The binder covered a mixed surface on an AAA+ ATPase domain-containing protein from Lactobacillus, made up of an arginine-bearing helix and its adjoining loop, a second loop with a pair of tryptophans, and parts of neighbouring helices. All structures and binding outcomes here were computed rather than measured, and may be mistaken.

Target sequence: MKDVKVAAALSIKTYPDTCSIHKTCHLMGIDGKDPICPKCEQEKIEQEKVANVEKFKEKNIRGVLRRSSLVDDKDTFKCNFDSYNTQNGTIEAQIKQKARSIAGEYYLHPEKEFNSVLYGTPGTGKTHLSMAILKAVNENADPAQKCLFMNVESLFGKIKASFENPNSWWTVENVKDLFESVDLLVLDDLGTESAMRRQGDEASNFVQETLKEILDKQRRVIITTNLNSDQLNRVYNPKVVSRILRGSSGHVIDFSDVKDKRVLGF

Starting binder, a 118-residue nanobody: EVQLVESGGGLVQPGGSLRLSCAASDYTYDIPIMGWYRQAPGKGREFVAAISSVGIANYADSVKGRFTISRDNSKNTVYLQMNSLRAEDTAVYYCAAELNASSGYSYWGQGTQVTVSS

Co-folded model of the target and the binder:
Amino acid sequence: MKDVKVAAALSIKTYPDTCSIHKTCHLMGIDGKDPICPKCEQEKIEQEKVANVEKFKEKNIRGVLRRSSLVDDKDTFKCNFDSYNTQNGTIEAQIKQKARSIAGEYYLHPEKEFNSVLYGTPGTGKTHLSMAILKAVNENADPAQKCLFMNVESLFGKIKASFENPNSWWTVENVKDLFESVDLLVLDDLGTESAMRRQGDEASNFVQETLKEILDKQRRVIITTNLNSDQLNRVYNPKVVSRILRGSSGHVIDFSDVKDKRVLGF
Amino acid sequence: EVQLVESGGGLVQPGGSLRLSCAASDYTYDIPIMGWYRQAPGKGREFVAAISSVGIANYADSVKGRFTISRDNSKNTVYLQMNSLRAEDTAVYYCAAELNASSGYSYWGQGTQVTVSS
Repeated sequence: MKDVKVAAALSIKTYPDTCSIHKTCHLMGIDGKDPICPKCEQEKIEQEKVANVEKFKEKNIRGVLRRSSLVDDKDTFKCNFDSYNTQNGTIEAQIKQKARSIAGEYYLHPEKEFNSVLYGTPGTGKTHLSMAILKAVNENADPAQKCLFMNVESLFGKIKASFENPNSWWTVENVKDLFESVDLLVLDDLGTESAMRRQGDEASNFVQETLKEILDKQRRVIITTNLNSDQLNRVYNPKVVSRILRGSSGHVIDFSDVKDKRVLGF
Repeated sequence: EVQLVESGGGLVQPGGSLRLSCAASDYTYDIPIMGWYRQAPGKGREFVAAISSVGIANYADSVKGRFTISRDNSKNTVYLQMNSLRAEDTAVYYCAAELNASSGYSYWGQGTQVTVSS
């Protein structure tokens, strides 16, 4: 420290007493204040710096899930593993355990690039468990991971609206950059964006090119869909399907035999 | 309910700089997109810039290279750094927030006046 900063004109006194922790460090005092250990104060300041960095990371990394996700129902954010009710020995319990295993693989191995596919009957908990996986990664990853949930119909609604409003943030380029910037992405309810076509089940060229570009930029994607494998191949061309299924061996969950929970929620 | 409060407007010479701030008061809402619009006398509201919570921004062509939008999520605040200001930048500047895939911006500030004159 330069002599000017500790000049006696600031009424700083050094006491013969030493710090119980830093035994060679004499206590110092200023007018009207208790004596302090300079080394203890340096350590306290450094600890506060580390805590502030962690608070910033929590707000700006883990907070991405809540701030940047597109859901069509806000109650989706309430979904977690504990709220997916199962009975022992059921297929639902097996599905829940498989989803927990996938979550662990994502947060324990942040460098591992693979997609996961949750498919089958509507109303069986695919969206619920996809958010549960995402939350588990969001809560348990160290270092923290940015997690993002995107309802596909809502997403393409925003993108298509941007064609008539060139100042909309929801351009294809911005969406690609957003998806590249996160660590784990859910594409929820894939296939609904093409369900409005009367003839042919094929997704438009625009939707297919956009999905291809997104899936080239983000290699850790959880996809939920009501479409089985045959239907996926009819809706999307082979290049898009290949990208959806990239690394998905061992990461596919079939909900086809699960009963519709909305009907059975007595 | 989100309230947006702009600040930082004022009078500045051509070629000068100004920094606008907009704080969102209610942190219970998640705000994926925040942005700035402006309205000159006798004209419609014009897009200036927008930014996502992860820092991805877009700009109107008329301000690219001169204006920079940034965002501090810990304070729920968006900023607009305006450099190389021109007379045609004179306007009331409005902060805007888009919530949860709503159709367009859901909340608007009261506006702050920016005047560029010699």

Residues are numbered sequentially along each chain, not by an antibody scheme. Each step mutated the current lead, initially the starting nanobody.

## Step 1: Glu98 to Lys

The Glu98 to Lys variant, altered in CDR3, was predicted to bind the target far worse. Glu98 had formed a salt bridge with target Lys158 and a hydrogen bond with target Trp170. No reliable pose emerged for the variant, but the charge reversal probably replaced attraction to Lys158 with repulsion. The mutation was discarded.

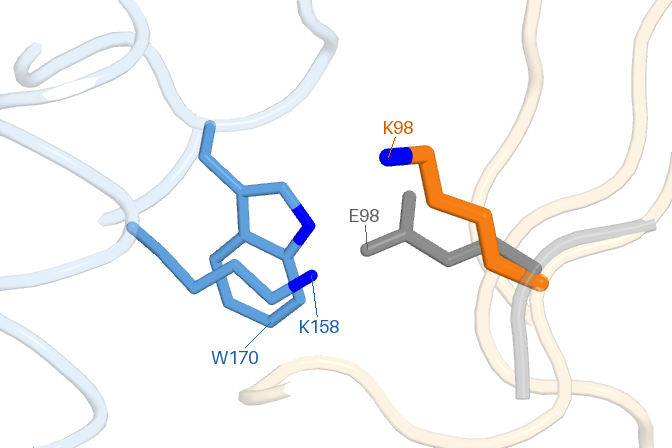
Glu98 to Lys, overlaid on the earlier design's pose near target Lys158 and Trp170, with the old side chain gray, the new one orange and target residues blue. In every panel, a dashed line is a polar contact in that particular model; some don't hold up in repeat predictions, and the text doesn't count them.

## Step 2: Ser52 to Asn

With Ser52 changed to Asn in CDR2, computed binding was stronger than that of the current lead. Both side chains rested against target Trp169, while binder Ala50 lost its contact with that ring. The slightly larger amide may have fitted the ring better, although no new contact explained the gain. Asn52 was carried forward.

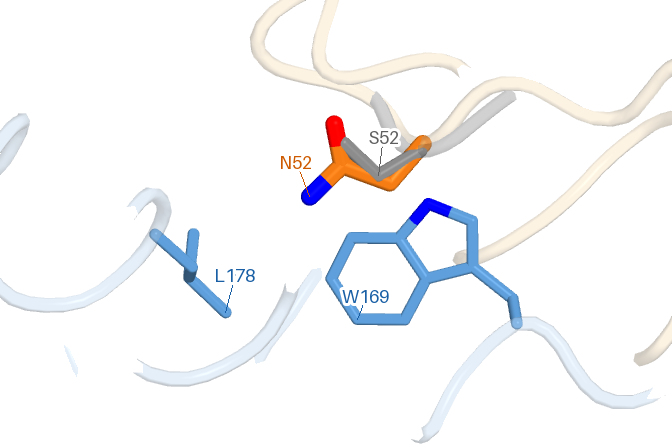
Ser52 to Asn, with target Trp169 and Leu178.

## Step 3: Pro32 to Asn

The binder with Pro32 to Asn in CDR1 was expected to bind more tightly than the current lead. Proline had only grazed target Arg67, whereas asparagine lay against target Arg67 and Ser68 and hydrogen-bonded to Ser68. Binder Asn58 also gained contact with target Trp169. A compact amide, able to form hydrogen bonds that proline cannot, plausibly suited this polar patch. Asn32 was kept.

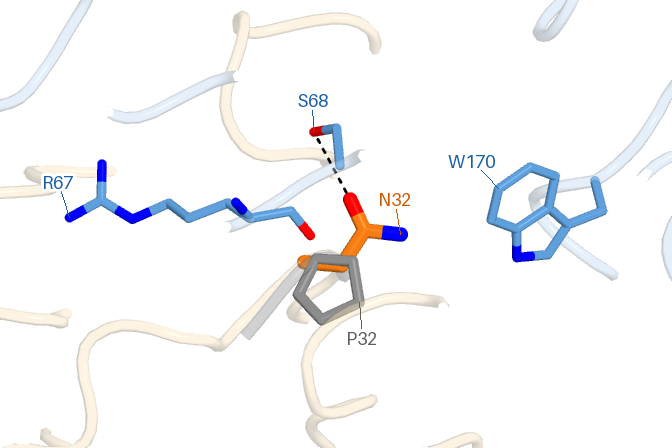
Pro32 to Asn, with target Arg67, Ser68 and Trp170.

## Step 4: Asn32 to Tyr and Asn52 to Trp

Combining Asn32 to Tyr with Asn52 to Trp sharply reduced predicted binding. The modelled pose was too uncertain to show what replaced the asparagines' contacts with target Arg67, Ser68 and Trp169. The large rings may have crowded the interface, but their effects could not be separated. Both asparagines stayed.

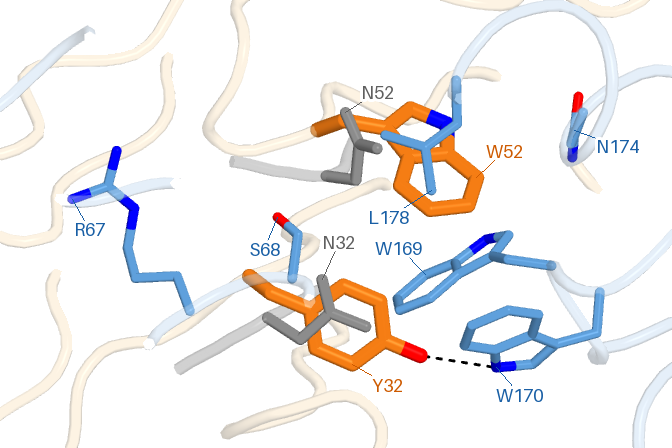
Asn32 to Tyr and Asn52 to Trp, with target Arg67, Ser68, Trp169 and Trp170.

## Step 5: Asn32 to Gln and Gly104 to Arg

The variant with Asn32 to Gln and, in CDR3, Gly104 to Arg was predicted to bind worse. The longer Gln32 hydrogen-bonded to the backbone of target Ser68 and Ser69 and reached target Trp170, but left target Arg67, which binder Asp30 now touched. Gly104 had brushed target Lys158, while Arg104 found no lasting partner. Either the shifted amide or a positive charge near that lysine could have been responsible, and neither mutation was kept.

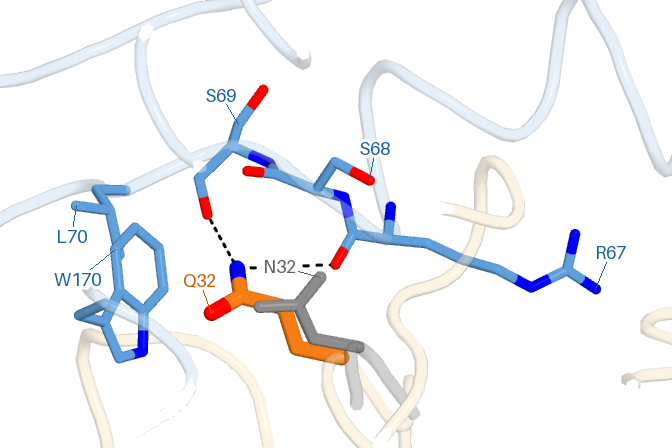
Asn32 to Gln, with target Arg67, Ser68, Ser69 and Trp170.

## Step 6: Asn32 to Ile and Asn52 to Lys

For Asn32 to Ile together with Asn52 to Lys, computed binding was far weaker than that of the current lead. No dependable pose was obtained. Isoleucine could not reproduce the side-chain hydrogen bond to target Ser68, and lysine brought a long, charged chain to the position beside target Trp169. Either might have hurt, and both were dropped.

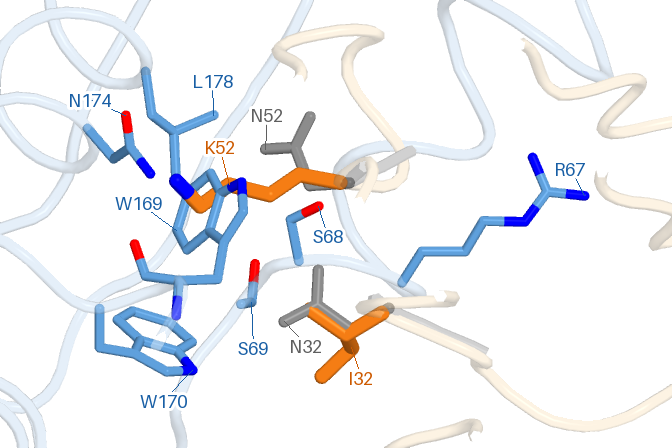
Asn32 to Ile and Asn52 to Lys, overlaid on the earlier design's pose near target Arg67, Ser68 and Trp169.

## Step 7: Asp30 to Gly and Val54 to Ala

The binder with Asp30 to Gly in CDR1 and Val54 to Ala in CDR2 was expected to bind less tightly. Gly30 gave up a salt bridge with target Arg66, and Ala54 lost valine's hydrophobic contact with target Val64. Binder Asn32 also slipped off target Arg67. New contacts from binder Thr28 and Tyr29 to target Arg66, Lys74 and Phe77 apparently did not compensate. The current lead was retained.

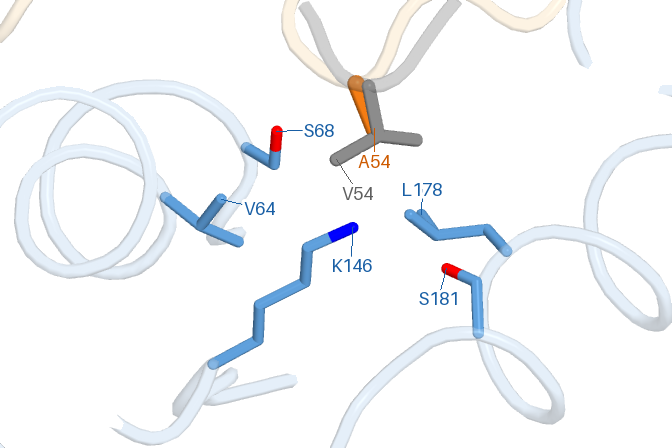
Val54 to Ala, with target Val64, Ser68 and Leu178.

## Step 8: Glu98 to Tyr and Gly104 to Glu

The variant carrying Glu98 to Tyr and Gly104 to Glu showed reduced binding in the model. The bonds from Glu98 to target Lys158 and Trp170 disappeared, and neither new residue engaged the target consistently. Together with step 1, this suggested that the acid mattered at position 98 and that one at 104 could not stand in for it. The pair was rejected.

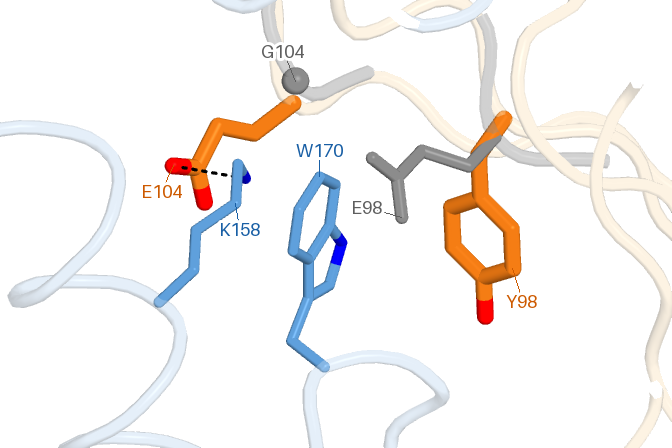
Glu98 to Tyr and Gly104 to Glu, with target Lys158 and Trp170.

## Step 9: Tyr29 to Asp and Asn58 to Lys

The variant with Tyr29 to Asp in CDR1 and Asn58 to Lys in CDR2 was predicted to bind better. Tyr29 had only skimmed target Lys59 and Arg67, whereas Asp29 formed a salt bridge with Arg67, although binder Asp30 lost its bridge to target Arg66. Asn58 had leaned on target Trp169. The longer Lys58 also ran along target Asn167 and Ser168 and hydrogen-bonded to the backbone of target Pro166. Charge pairing and added reach could each have helped, and both mutations were carried forward.

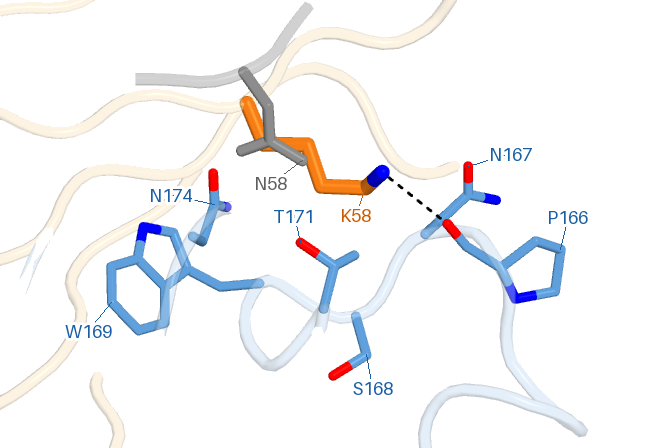
Asn58 to Lys, with target Pro166, Asn167, Ser168 and Trp169.

## Step 10: Gly104 to Ala

With Gly104 changed to Ala, computed binding was on par with that of the current lead. Alanine made no persistent contact, losing glycine's marginal one with target Lys158. Elsewhere, binder Asp30 regained its salt bridge, and binder Asn32 and Asn100 hydrogen-bonded to the backbone of target Ser69 and Val71, respectively, without a clear net benefit. Gly104 remained.

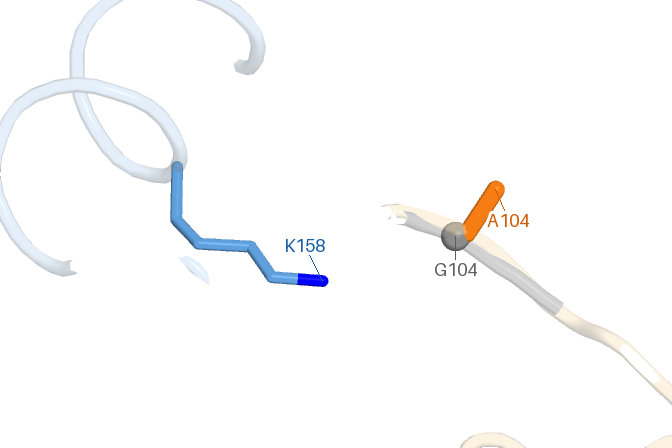
Gly104 to Ala, with target Lys158.

## Step 11: Asp30 to Ser and Asn32 to Ile

The binder with Asp30 to Ser and Asn32 to Ile was expected to bind about as tightly as the current lead. Asp30 was only loosely touching target Arg66 in that lead, so serine probably had little to lose. Ile32 stayed against target Ser68 and exchanged target Arg67 for Trp170. This tolerance pointed to Lys52 as the likelier problem in step 6, although the surrounding sequence differed. Neither mutation was adopted.

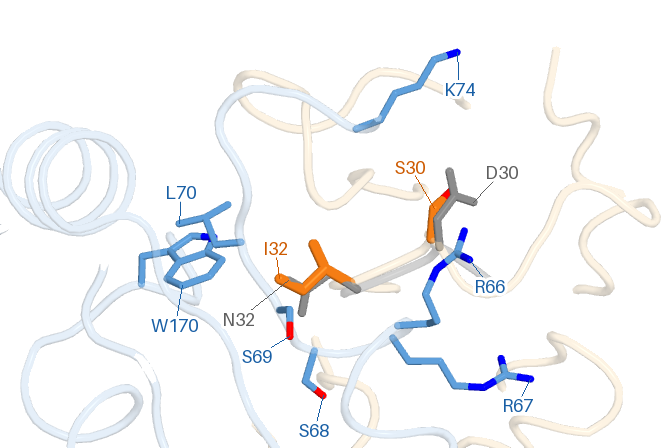
Asn32 to Ile and Asp30 to Ser, with target Arg66, Arg67, Ser68 and Trp170.

## Step 12: Ser102 to Ala and Ser106 to Thr

The CDR3 variant with Ser102 to Ala and Ser106 to Thr showed improved predicted binding. Residue 102 traded a backbone hydrogen bond to target Lys158 for a main-chain pairing with target Val71, while residue 106 had no stable contact before or after. Binder Asp30 recovered its bridge to target Arg66, and binder Asn32 gained hydrogen bonds to the backbone of target Arg67 and Ser69. CDR3 may have settled more favorably, though neither mutation could be credited alone. Both were kept.

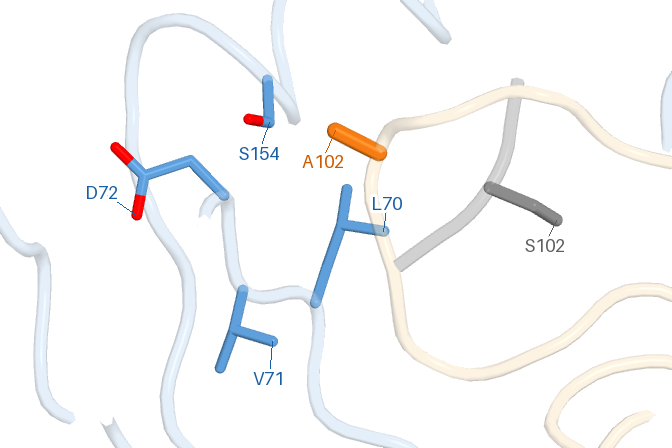
Ser102 to Ala, with target Leu70, Val71 and Asp72.

## Step 13: Thr28 to Gln

The Thr28 to Gln variant, altered in CDR1, was predicted to bind about equally well. A glancing contact with target Arg67 became an equally faint one with target Arg66, consistent with a position at the rim of the interface. Thr28 stayed.

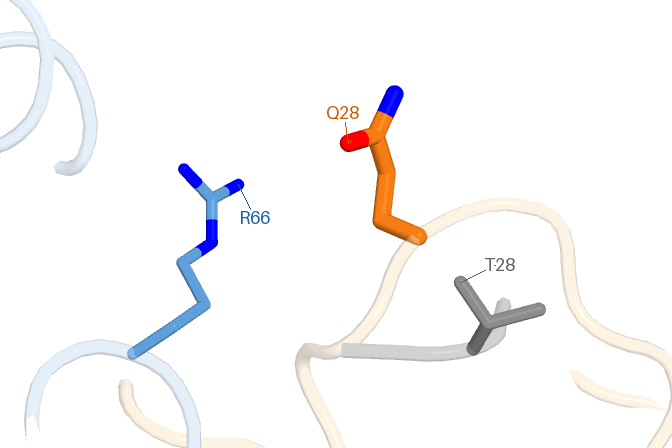
Thr28 to Gln near target Arg66, with the old binder overlaid on the new pose.

## Step 14: Asn32 to Phe

With Asn32 changed to Phe, computed binding was far weaker than that of the current lead. The ring lay against target Ser68, Trp169, Trp170 and Leu178, but the hydrogen bonds to the backbone of target Arg67, Ser68 and Ser69 were gone. Binder Asp29 and Asp30 also lost their salt bridges, and binder Ala50 its contact with Trp169. Since isoleucine had been tolerated, the ring's bulk probably mattered beyond the loss of polarity. Asn32 was retained.

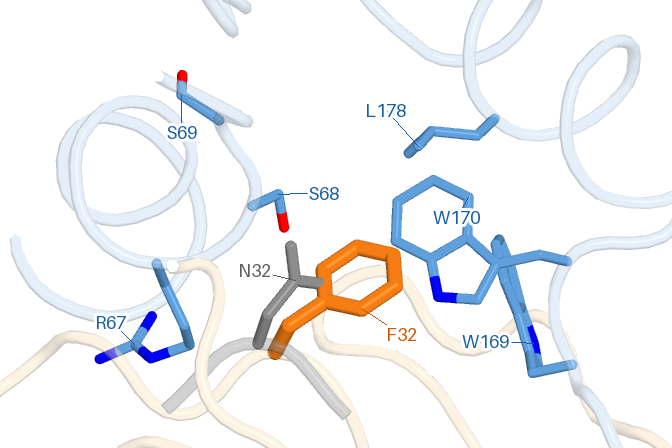
Asn32 to Phe, with target Arg67, Ser68, Ser69, Trp169, Trp170 and Leu178.

## Step 15: Ile56 to Val and Gly104 to Phe

The binder with Ile56 to Val in CDR2 and Gly104 to Phe was expected to bind less tightly. Val56 kept the contacts with target Trp169, Asn174 and Asp177 but fell short of target Leu178, which binder Val54 now touched. Phe104 settled against target Gly157, Lys158 and Ala161, and the backbone of binder Ser103 hydrogen-bonded to Lys158. Looser packing at 56 or bulk at 104 may have outweighed these additions. Both mutations were discarded.

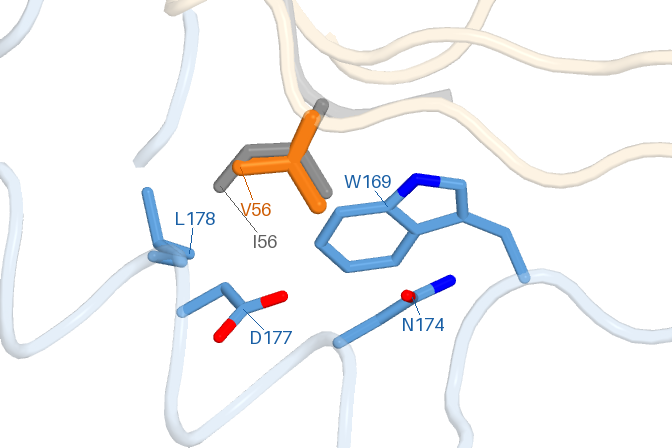
Ile56 to Val, with target Trp169, Asn174, Asp177 and Leu178.

## Overall result

The best design came from step 12 and carried Tyr29 to Asp, Pro32 to Asn, Ser52 to Asn, Asn58 to Lys, Ser102 to Ala and Ser106 to Thr. It had a confidently modelled interface and was predicted to bind far better than the starting nanobody.

Final sequence: EVQLVESGGGLVQPGGSLRLSCAASDYTDDINIMGWYRQAPGKGREFVAAINSVGIAKYADSVKGRFTISRDNSKNTVYLQMNSLRAEDTAVYYCAAELNAASGYTYWGQGTQVTVSS

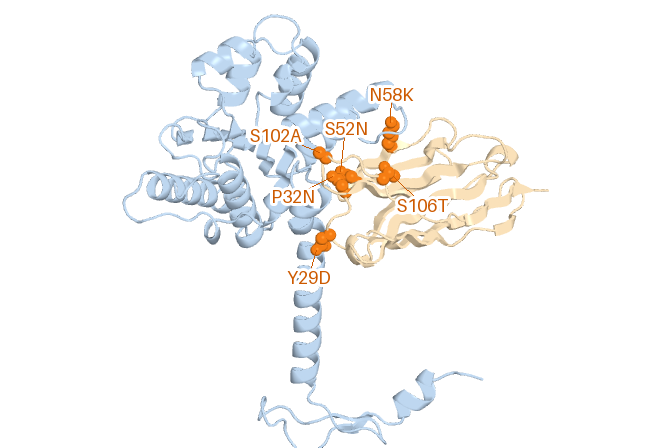
The final complex, with the target pale blue, the binder pale orange and side chains that differ from the start as orange spheres.

## What the target wants from a binder

The predictions favored acids facing the target's basic residues: Glu98 at Lys158 most clearly, with Asp29 at Arg67 and the more replaceable Asp30 at Arg66. At binder position 32 they favored a compact amide bonding to the target backbone from Arg67 to Ser69. Around target Trp169 they favored Asn52, with Ile56 reaching target Leu178, Val54 meeting target Val64 and Lys58 extending along the target loop, although these last three were only changed in combinations. Binder Asn100 and Ala102 paired through their backbones with target Val71.

The predictions argued most directly against a positive charge at binder position 98 and an aromatic ring at 32. Evidence from paired mutations also cautioned against Trp or Lys at 52, smaller side chains at 54 and 56, and large or charged ones at 104.